Mutating a nanobody against a histidine kinase domain

The target is a signal transduction histidine kinase dimerisation/phosphoacceptor domain-containing protein from unclassified Acidobacteriota, possibly just one domain of it.

Target sequence: MTGNDKSRHDFKNQLGIIRGFSEILLAEAAAGDPRRDALEEIHKAASAALDLLDRVFPVDAGAPKSPQGA

Starting nanobody (each chain is numbered sequentially, with no antibody scheme): QVQLQESGGGLVQAGGSLRVSCAASGRTSDIVLRAWFRQAPGKEREFLAAMSPEGRTLYGDSVRGRFTISRDYAKNSVDLQLDGLRPEDTAVYYCAAIFLRRRGSPYVFEYYWGQGTQVTVSS

The two are predicted to dock like this:
């Protein structure tokens, strides 16, 4: 269903932003920062959601057809 | 495939202000974050500020409300206003465009960097 291509693209971008901010904050966190464990879990969840996105929703229209993963 | 051009660096007295700009051209529509970093001699690159395409912002602790990230839509630039400058702010200031790339599995971030602009703060 080609309507999902725009929705998938938008969803991927939002997950990318979530992961991006969490990755920057992790790189900036000092040893012993009490928020570090929570930031790691946010980053892991965003990464897992991105992987799930490729399996559940096909890639955007106009891109070369890519494997959707196993 | 994205090109970043920094400008606005220079020499300034302590307590002064500068505005550094980062114009982007080429493939800009897939950028996840636009960001500013700096690197002083002998130090690791330090995060300063980032902005999402919707305008959400994140600041590094070291700037403490002295630096402000903003966007100029006409120039497709992301700018950093540097206020209350101190000699320890002396560094090369780099802009970055951060992409999310699929490289098999998983996704990875790919950073594209500008050439940098020197900011020197005299005491």
């Amino acid at each position: 269903m080609t309507g999902n291509d725009k929705s998938r693209h938008d969803f991927k971008n939002q997950l990318g932003i979530i992961r991006g901010f969490s990755e920057i904050l992790l790189a900036e966190a000092a040893a012993g920062d009490p928020r570090r464990d929570a930031l790691e879990e946010i980053h892991k969840a965003a990464s897992a959601a991105l992987d799930l996105l490729d399996r559940v929703f096909p890639v955007d229209a106009g891109a070369p057809k890519s494997p959707q993963g196993a | 495939q994205v090109q970043l051009q920094e400008s606005g660096g220079g020499l300034v007295q302590a307590g002064g202000s500068l505005r550094v700009s980062c114009a982007a051209s080429g493939r800009t529509s897939d950028i996840v974050l636009r960001a500013w970093f700096r690197q002083a001699p002998g130090k690791e690159r330090e995060f300063l500020a980032a902005m999402s395409p919707e305008g959400r912002t994140l600041y590094g602790d070291s700037v403490r409300g002295r630096f402000t990230i903003s966007r100029d839509y006409a120039k497709n630039s992301v700018d950093l206003q540097l206020d209350g400058l101190r000699p320890e702010d002396t560094a090369v200031y780099y802009c970055a465009a951060i992409f999310l790339r699929r490289r098999g599995s998983p996704y990875v971030f790919e950073y594209y960097w500008g050439q940098g602009t020197q900011v020197t703060v005299s005491s």

All structures and binding effects described here are predicted by computation, and none has been measured.

1. Q: With the starting nanobody as the reference, what does V32→Y + P106→N, in CDR1 and CDR3, do? A: The predicted effect is negative. In the reference, binder V32 rests against target G16 and I17, while binder P106 only grazes target D51. The variant cannot be placed reliably on the target, so its contacts are unknown. Glycine leaves a shallow patch on a helix that suits a compact neighbour, and tyrosine may be too large for it, but the loss of a stiff proline could also matter. The reference stays.

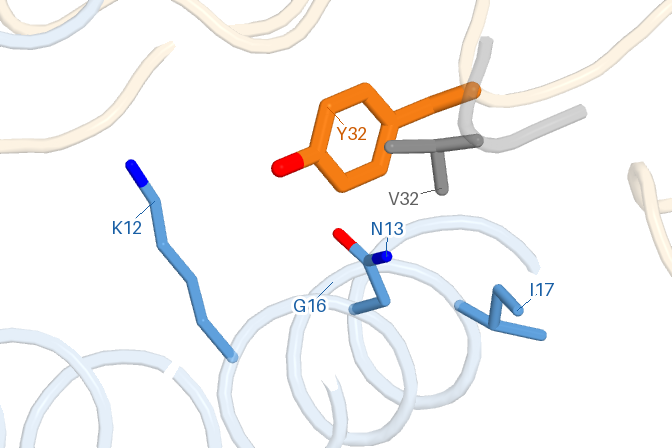
V32→Y beside target K12, N13, G16 and I17, with the old side chain gray, the new one orange and target residues blue. Only one of the repeated predictions is pictured each time, with dashes for its possible hydrogen bonds; the discussion ignores those that don't recur across predictions.

2. Q: What happens with L33→I + L58→W + Y107→R, one mutation in each CDR? A: A large negative effect is predicted. Binder L33 normally lies against target G20 and F21, and binder L58 against target F21, I24 and L25. Binder Y107 touches target K12, L50 and D54, hydrogen-bonds to D54, and shares a backbone hydrogen bond with target R19. No dependable model of the new complex emerges. With branching, bulk and charge all altered together, no single mutation can be blamed, and none is kept.

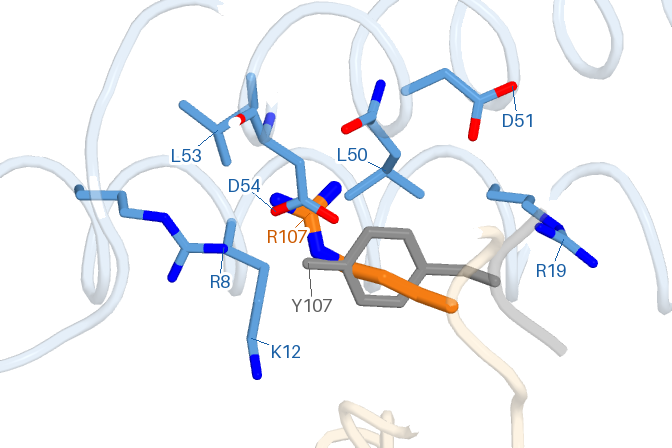
Y107→R, with the variant laid onto the earlier design's pose, near target K12, R19, L50 and D54.

3. Q: How does the nanobody fare with F109→D in CDR3? A: Here the predicted effect is positive. Binder F109 lies across target R19, G20 and E23. Aspartate keeps the contact with E23 and forms a salt bridge with R19, although this brings its negative charge close to that of E23. Plausibly the salt bridge outweighs the repulsion, or a smaller side chain simply fits this polar stretch of helix more easily than a ring does. This variant becomes the reference.

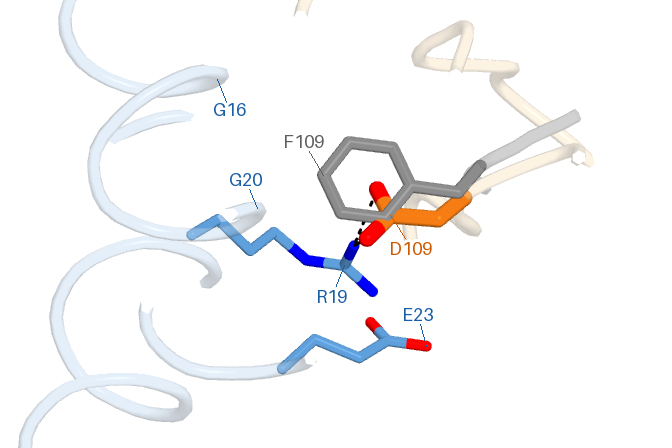
F109→D beside target G16, R19, G20 and E23.

4. Q: What comes of S52→D + P106→T, in CDR2 and CDR3? A: The pair has a positive predicted effect. Binder D52 sits against target I17 and F21, just as the serine does. Binder T106 brushes target D51, whereas the proline makes no lasting contact in the current reference. Such small differences do not explain the gain. A change in the shape or flexibility of either loop is possible, but neither mutation can be credited alone. Both are carried into the new reference.

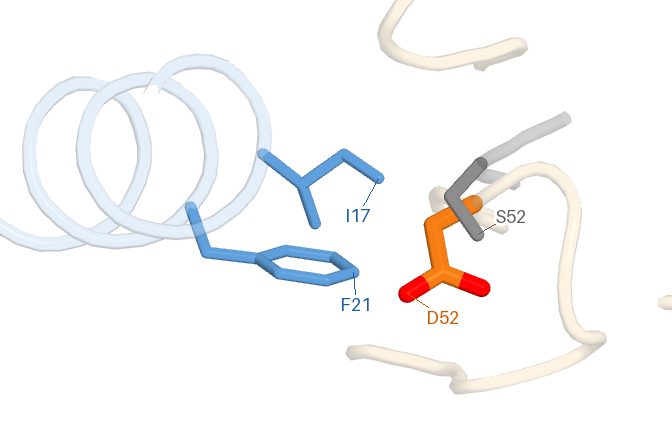
S52→D next to target I17 and F21.

5. Q: What is the result of L33→I + R56→H + D109→P, spread over the three CDRs? A: The predicted effect is strongly negative. Binder I33 retains target G20 and F21 and also reaches I24, while binder H56 only skims the target F21 ring that arginine leans on. Binder P109 still meets target E23 but has no salt bridge with R19. Proline also restricts the backbone and might distort CDR3 near Y107, though the three mutations cannot be separated. An added hydrophobic contact is evidently no guarantee of a better design, and the reference is unchanged.

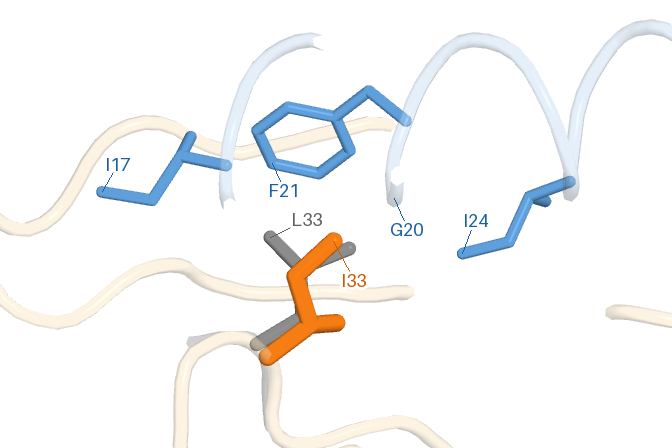
L33→I among target I17, G20, F21 and I24.

6. Q: How does D30→W + R56→S, in CDR1 and CDR2, compare with the reference? A: It comes out negative in the prediction. Binder D30 has only a light contact with target H9, whereas tryptophan lies against H9 and reaches target P64 and P67. Binder S56 gives up most of the arginine's contact with target F21. The two prolines belong to the target's probably flexible tail, so contact with them may be worth little, but which mutation causes the decline is unresolved. Both are dropped.

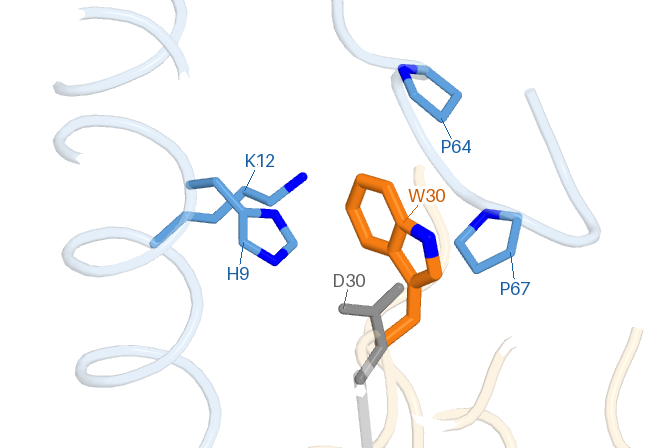
D30→W with target H9, K12, P64 and P67.

7. Q: What follows from Y107→F + D109→A, both in CDR3? A: The prediction shows a large negative effect. Binder F107 preserves the contacts with target K12 and L50 and the backbone hydrogen bond with target R19, but without a hydroxyl it loses target D54. Binder A109 has no salt bridge and hardly reaches target R19 or E23. The loop therefore seems to loosen its hold at two places at once, and the share of each is unknown. The reference keeps Y107 and D109.

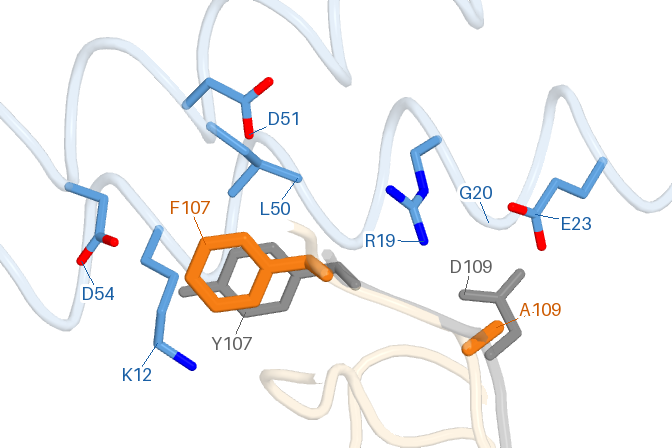
Y107→F + D109→A, shown with target K12, R19, E23, L50 and D54.

8. Q: What does V32→D in CDR1 do by itself? A: Its predicted effect is strongly negative. Valine covers target G16 and I17, and with aspartate the model no longer settles on a trustworthy binding arrangement. The two side chains are similar in size, so charge is the likely problem. A carboxylate pressed against this nonpolar patch would have to shed water with no positive partner there to compensate. V32 remains.

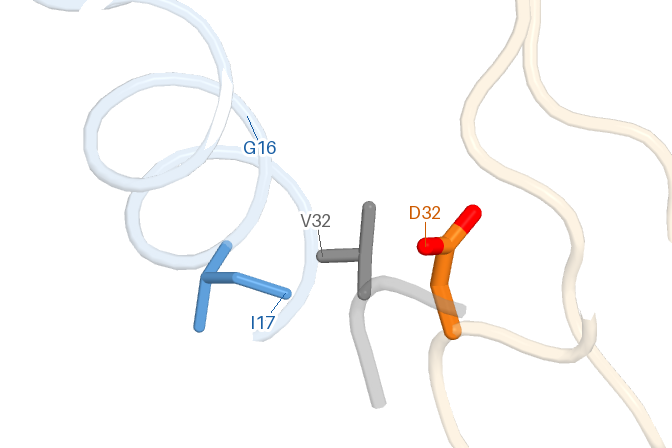
V32→D facing target G16 and I17.

9. Q: And L58→Y, alone in CDR2? A: For this variant the predicted effect is large and negative. Binder L58 nestles against the hydrophobic group of target F21, I24 and L25, and the tyrosine variant yields no reliable placement. The site probably suits a compact aliphatic side chain better than a long, flat ring. That reading also fits variant 2, which has tryptophan here among its other mutations. L58 is retained.

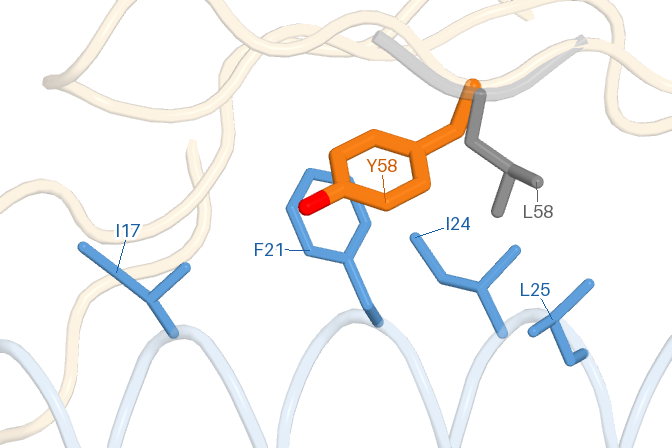
L58→Y, with the variant laid onto the earlier design's pose, beside target I17, F21, I24 and L25.

10. Q: What does R102→K + V108→I + D109→L, all in CDR3, bring? A: Together they have a positive predicted effect. Binder K102 maintains the arginine's salt bridge with target D54, and binder I108, like the valine, only brushes target R19. Binder L109 gives up the salt bridge with R19 but lies against target G20 and E23, with no like charge to repel E23. Leucine may fit the space over the glycine well, although the gain belongs to the set as a whole. A salt bridge at position 109 is clearly not essential in the models, and this variant is now the reference.

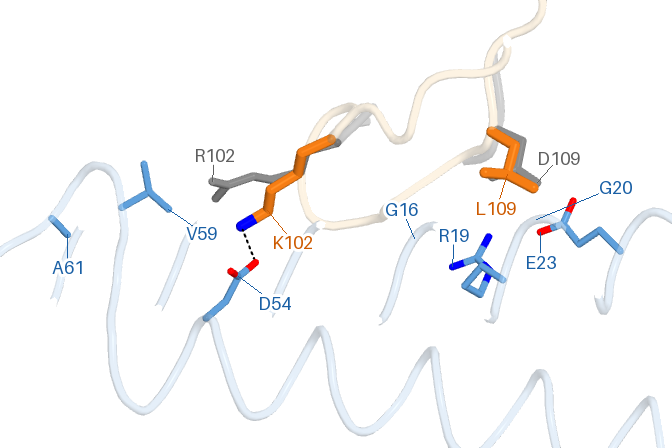
D109→L and R102→K, with target G16, R19, G20, E23 and D54.

11. Q: How does Y107→V in CDR3 turn out? A: Strongly negative is the predicted effect. Valine keeps the backbone hydrogen bond with target R19 and the contact with target L50, but no longer reaches target K12 or D54. Elsewhere, binder V32 loses target I17, and binder L109 shifts from target G20 to R19. This suggests that the tyrosine side chain helps seat the whole nanobody, a job its backbone alone cannot do. The mutation is discarded.

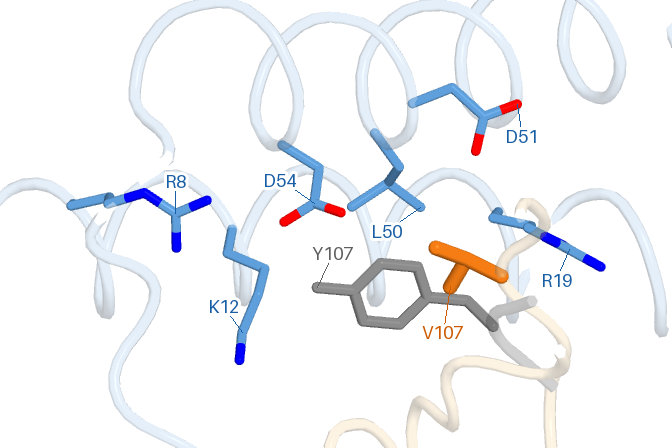
Y107→V near target K12, R19, L50 and D54.

12. Q: What happens when CDR3 carries L100→G? A: The predicted effect is negative, and by a wide margin. Binder L100 fills the space between target K12, G16 and L50, where glycine makes no persistent contact. Binder Y107 also loses its hydrogen bond and contact with target D54 while coming to lean on target R19, and binder L109 leaves target G20. The leucine thus appears both to cover target surface and to brace the loop, a role that flexible glycine is poorly suited to. The reference keeps L100.

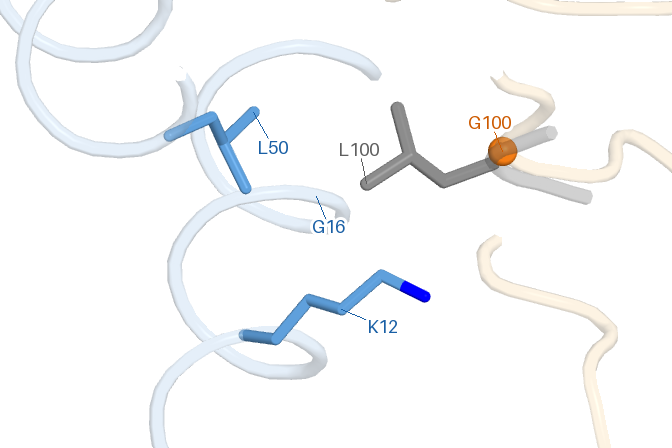
L100→G with target K12, G16 and L50.

13. Q: What is the effect of R56→N in CDR2? A: The predicted effect is about neutral. Asparagine makes only a glancing contact with target F21, where arginine rests against the ring. Meanwhile, binder L100 gains a backbone hydrogen bond with target K12, and binder L109 gains contact with target R19. Either the arginine contributes little or these adjustments offset its loss. This hints that the declines in variants 5 and 6 owe more to their other mutations than to position 56. With nothing gained, R56 stays.

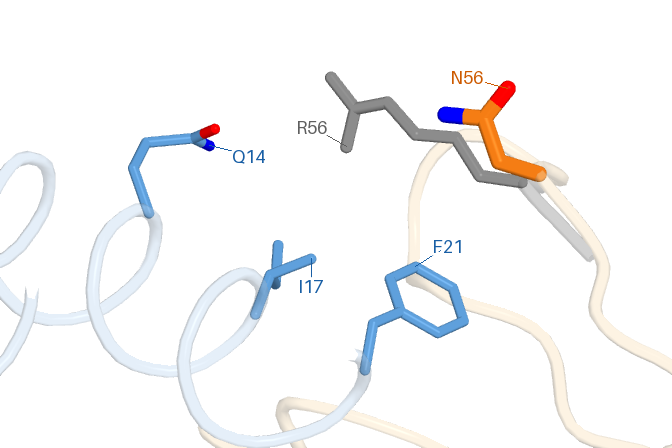
R56→N beside target Q14, I17 and F21.

14. Q: How does V32→E in CDR1 compare? A: A negative effect is predicted. Glutamate touches target N13 and G16 and hydrogen-bonds to the backbone of target I17, but loses valine's hydrophobic contact with that residue. The penalty is milder than for aspartate in variant 8, against an earlier reference, perhaps because the longer side chain has more freedom to position its charge. Taken with the tyrosine of variant 1, the results point to a site that prefers something small and nonpolar. The reference is unchanged.

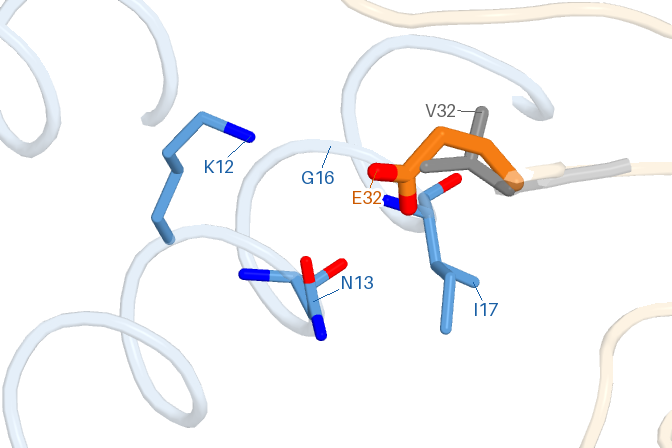
V32→E with target K12, N13, G16 and I17.

15. Q: What does S105→Q in CDR3 do? A: The prediction is essentially neutral. Neither serine nor glutamine has a sustained contact with the target. The position probably faces solvent, where one uncharged polar side chain serves about as well as another. The reference retains S105.

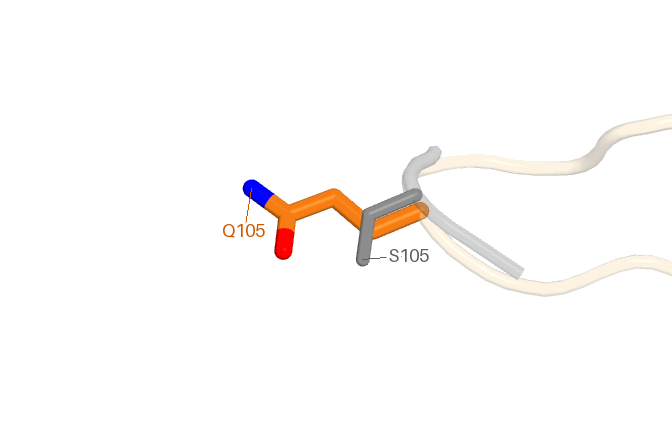
S105→Q, with no target residue close enough to be drawn.

16. Q: What comes of Y107→R in CDR3 on its own? A: The effect is predicted to be negative. Arginine keeps the contacts with target K12 and L50 and the backbone hydrogen bond with target R19, and it replaces the hydrogen bond to target D54 with a salt bridge. However, it also places a positive charge near target K12. Reaching D54 may be why the loss is smaller than with valine, or with phenylalanine in variant 7, while repulsion and the missing ring may be why it still trails tyrosine. Y107 stays.

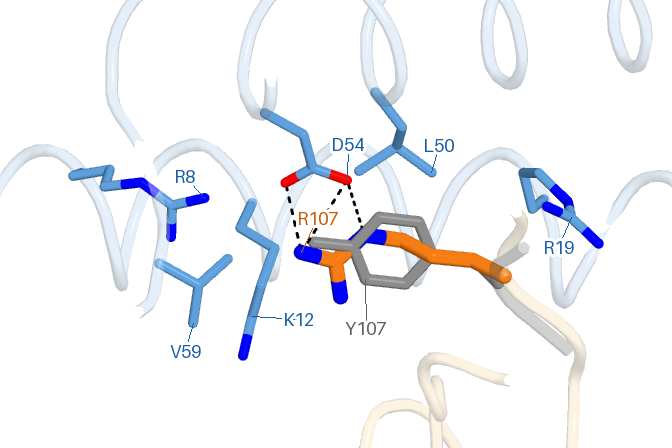
Y107→R among target R8, K12, R19, L50 and D54.

The best design overall is variant 10, which is predicted to be far better than the start and has a confidently modelled interface. Relative to the starting nanobody, it carries S52→D + R102→K + P106→T + V108→I + F109→L.

Final sequence: QVQLQESGGGLVQAGGSLRVSCAASGRTSDIVLRAWFRQAPGKEREFLAAMDPEGRTLYGDSVRGRFTISRDYAKNSVDLQLDGLRPEDTAVYYCAAIFLRKRGSTYILEYYWGQGTQVTVSS

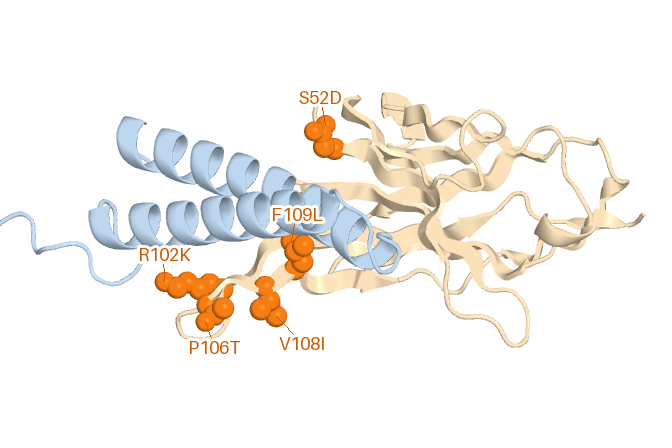
The whole final complex, with the target pale blue, the binder pale orange and the side chains that differ from the start as orange spheres.

For this target, the predictions favor compact nonpolar side chains along the helical face formed by target G16, I17, G20, F21, I24 and L25. Binder V32 covers target G16 and I17, binder L33 covers target G20 and F21, and binder L58 meets target F21, I24 and L25. Binder D52, P53 and framework F47 extend this surface, while binder D30 and E54 hydrogen-bond to target H9 and Q14, though the worth of these contacts is not tested in isolation.

In CDR3, the models favor leucine at binder position 100, against target K12, G16 and L50, and tyrosine at 107, whose ring and hydroxyl together span target K12, L50 and D54. Either lysine or arginine at binder position 102 pairs with target D54. Binder position 109 accepts different chemistry: aspartate improves on phenylalanine, and leucine over target G20 and E23 features in the best design. Binder positions 56 and 105 appear to tolerate a polar substitution.

The predictions argue against an acidic residue at binder position 32, an aromatic ring at 58, removing the side chain at 100, and shortening or charging the one at 107. Tyrosine at 32, phenylalanine at 107, and proline or alanine at 109 are also suspect, although each appears only alongside other mutations.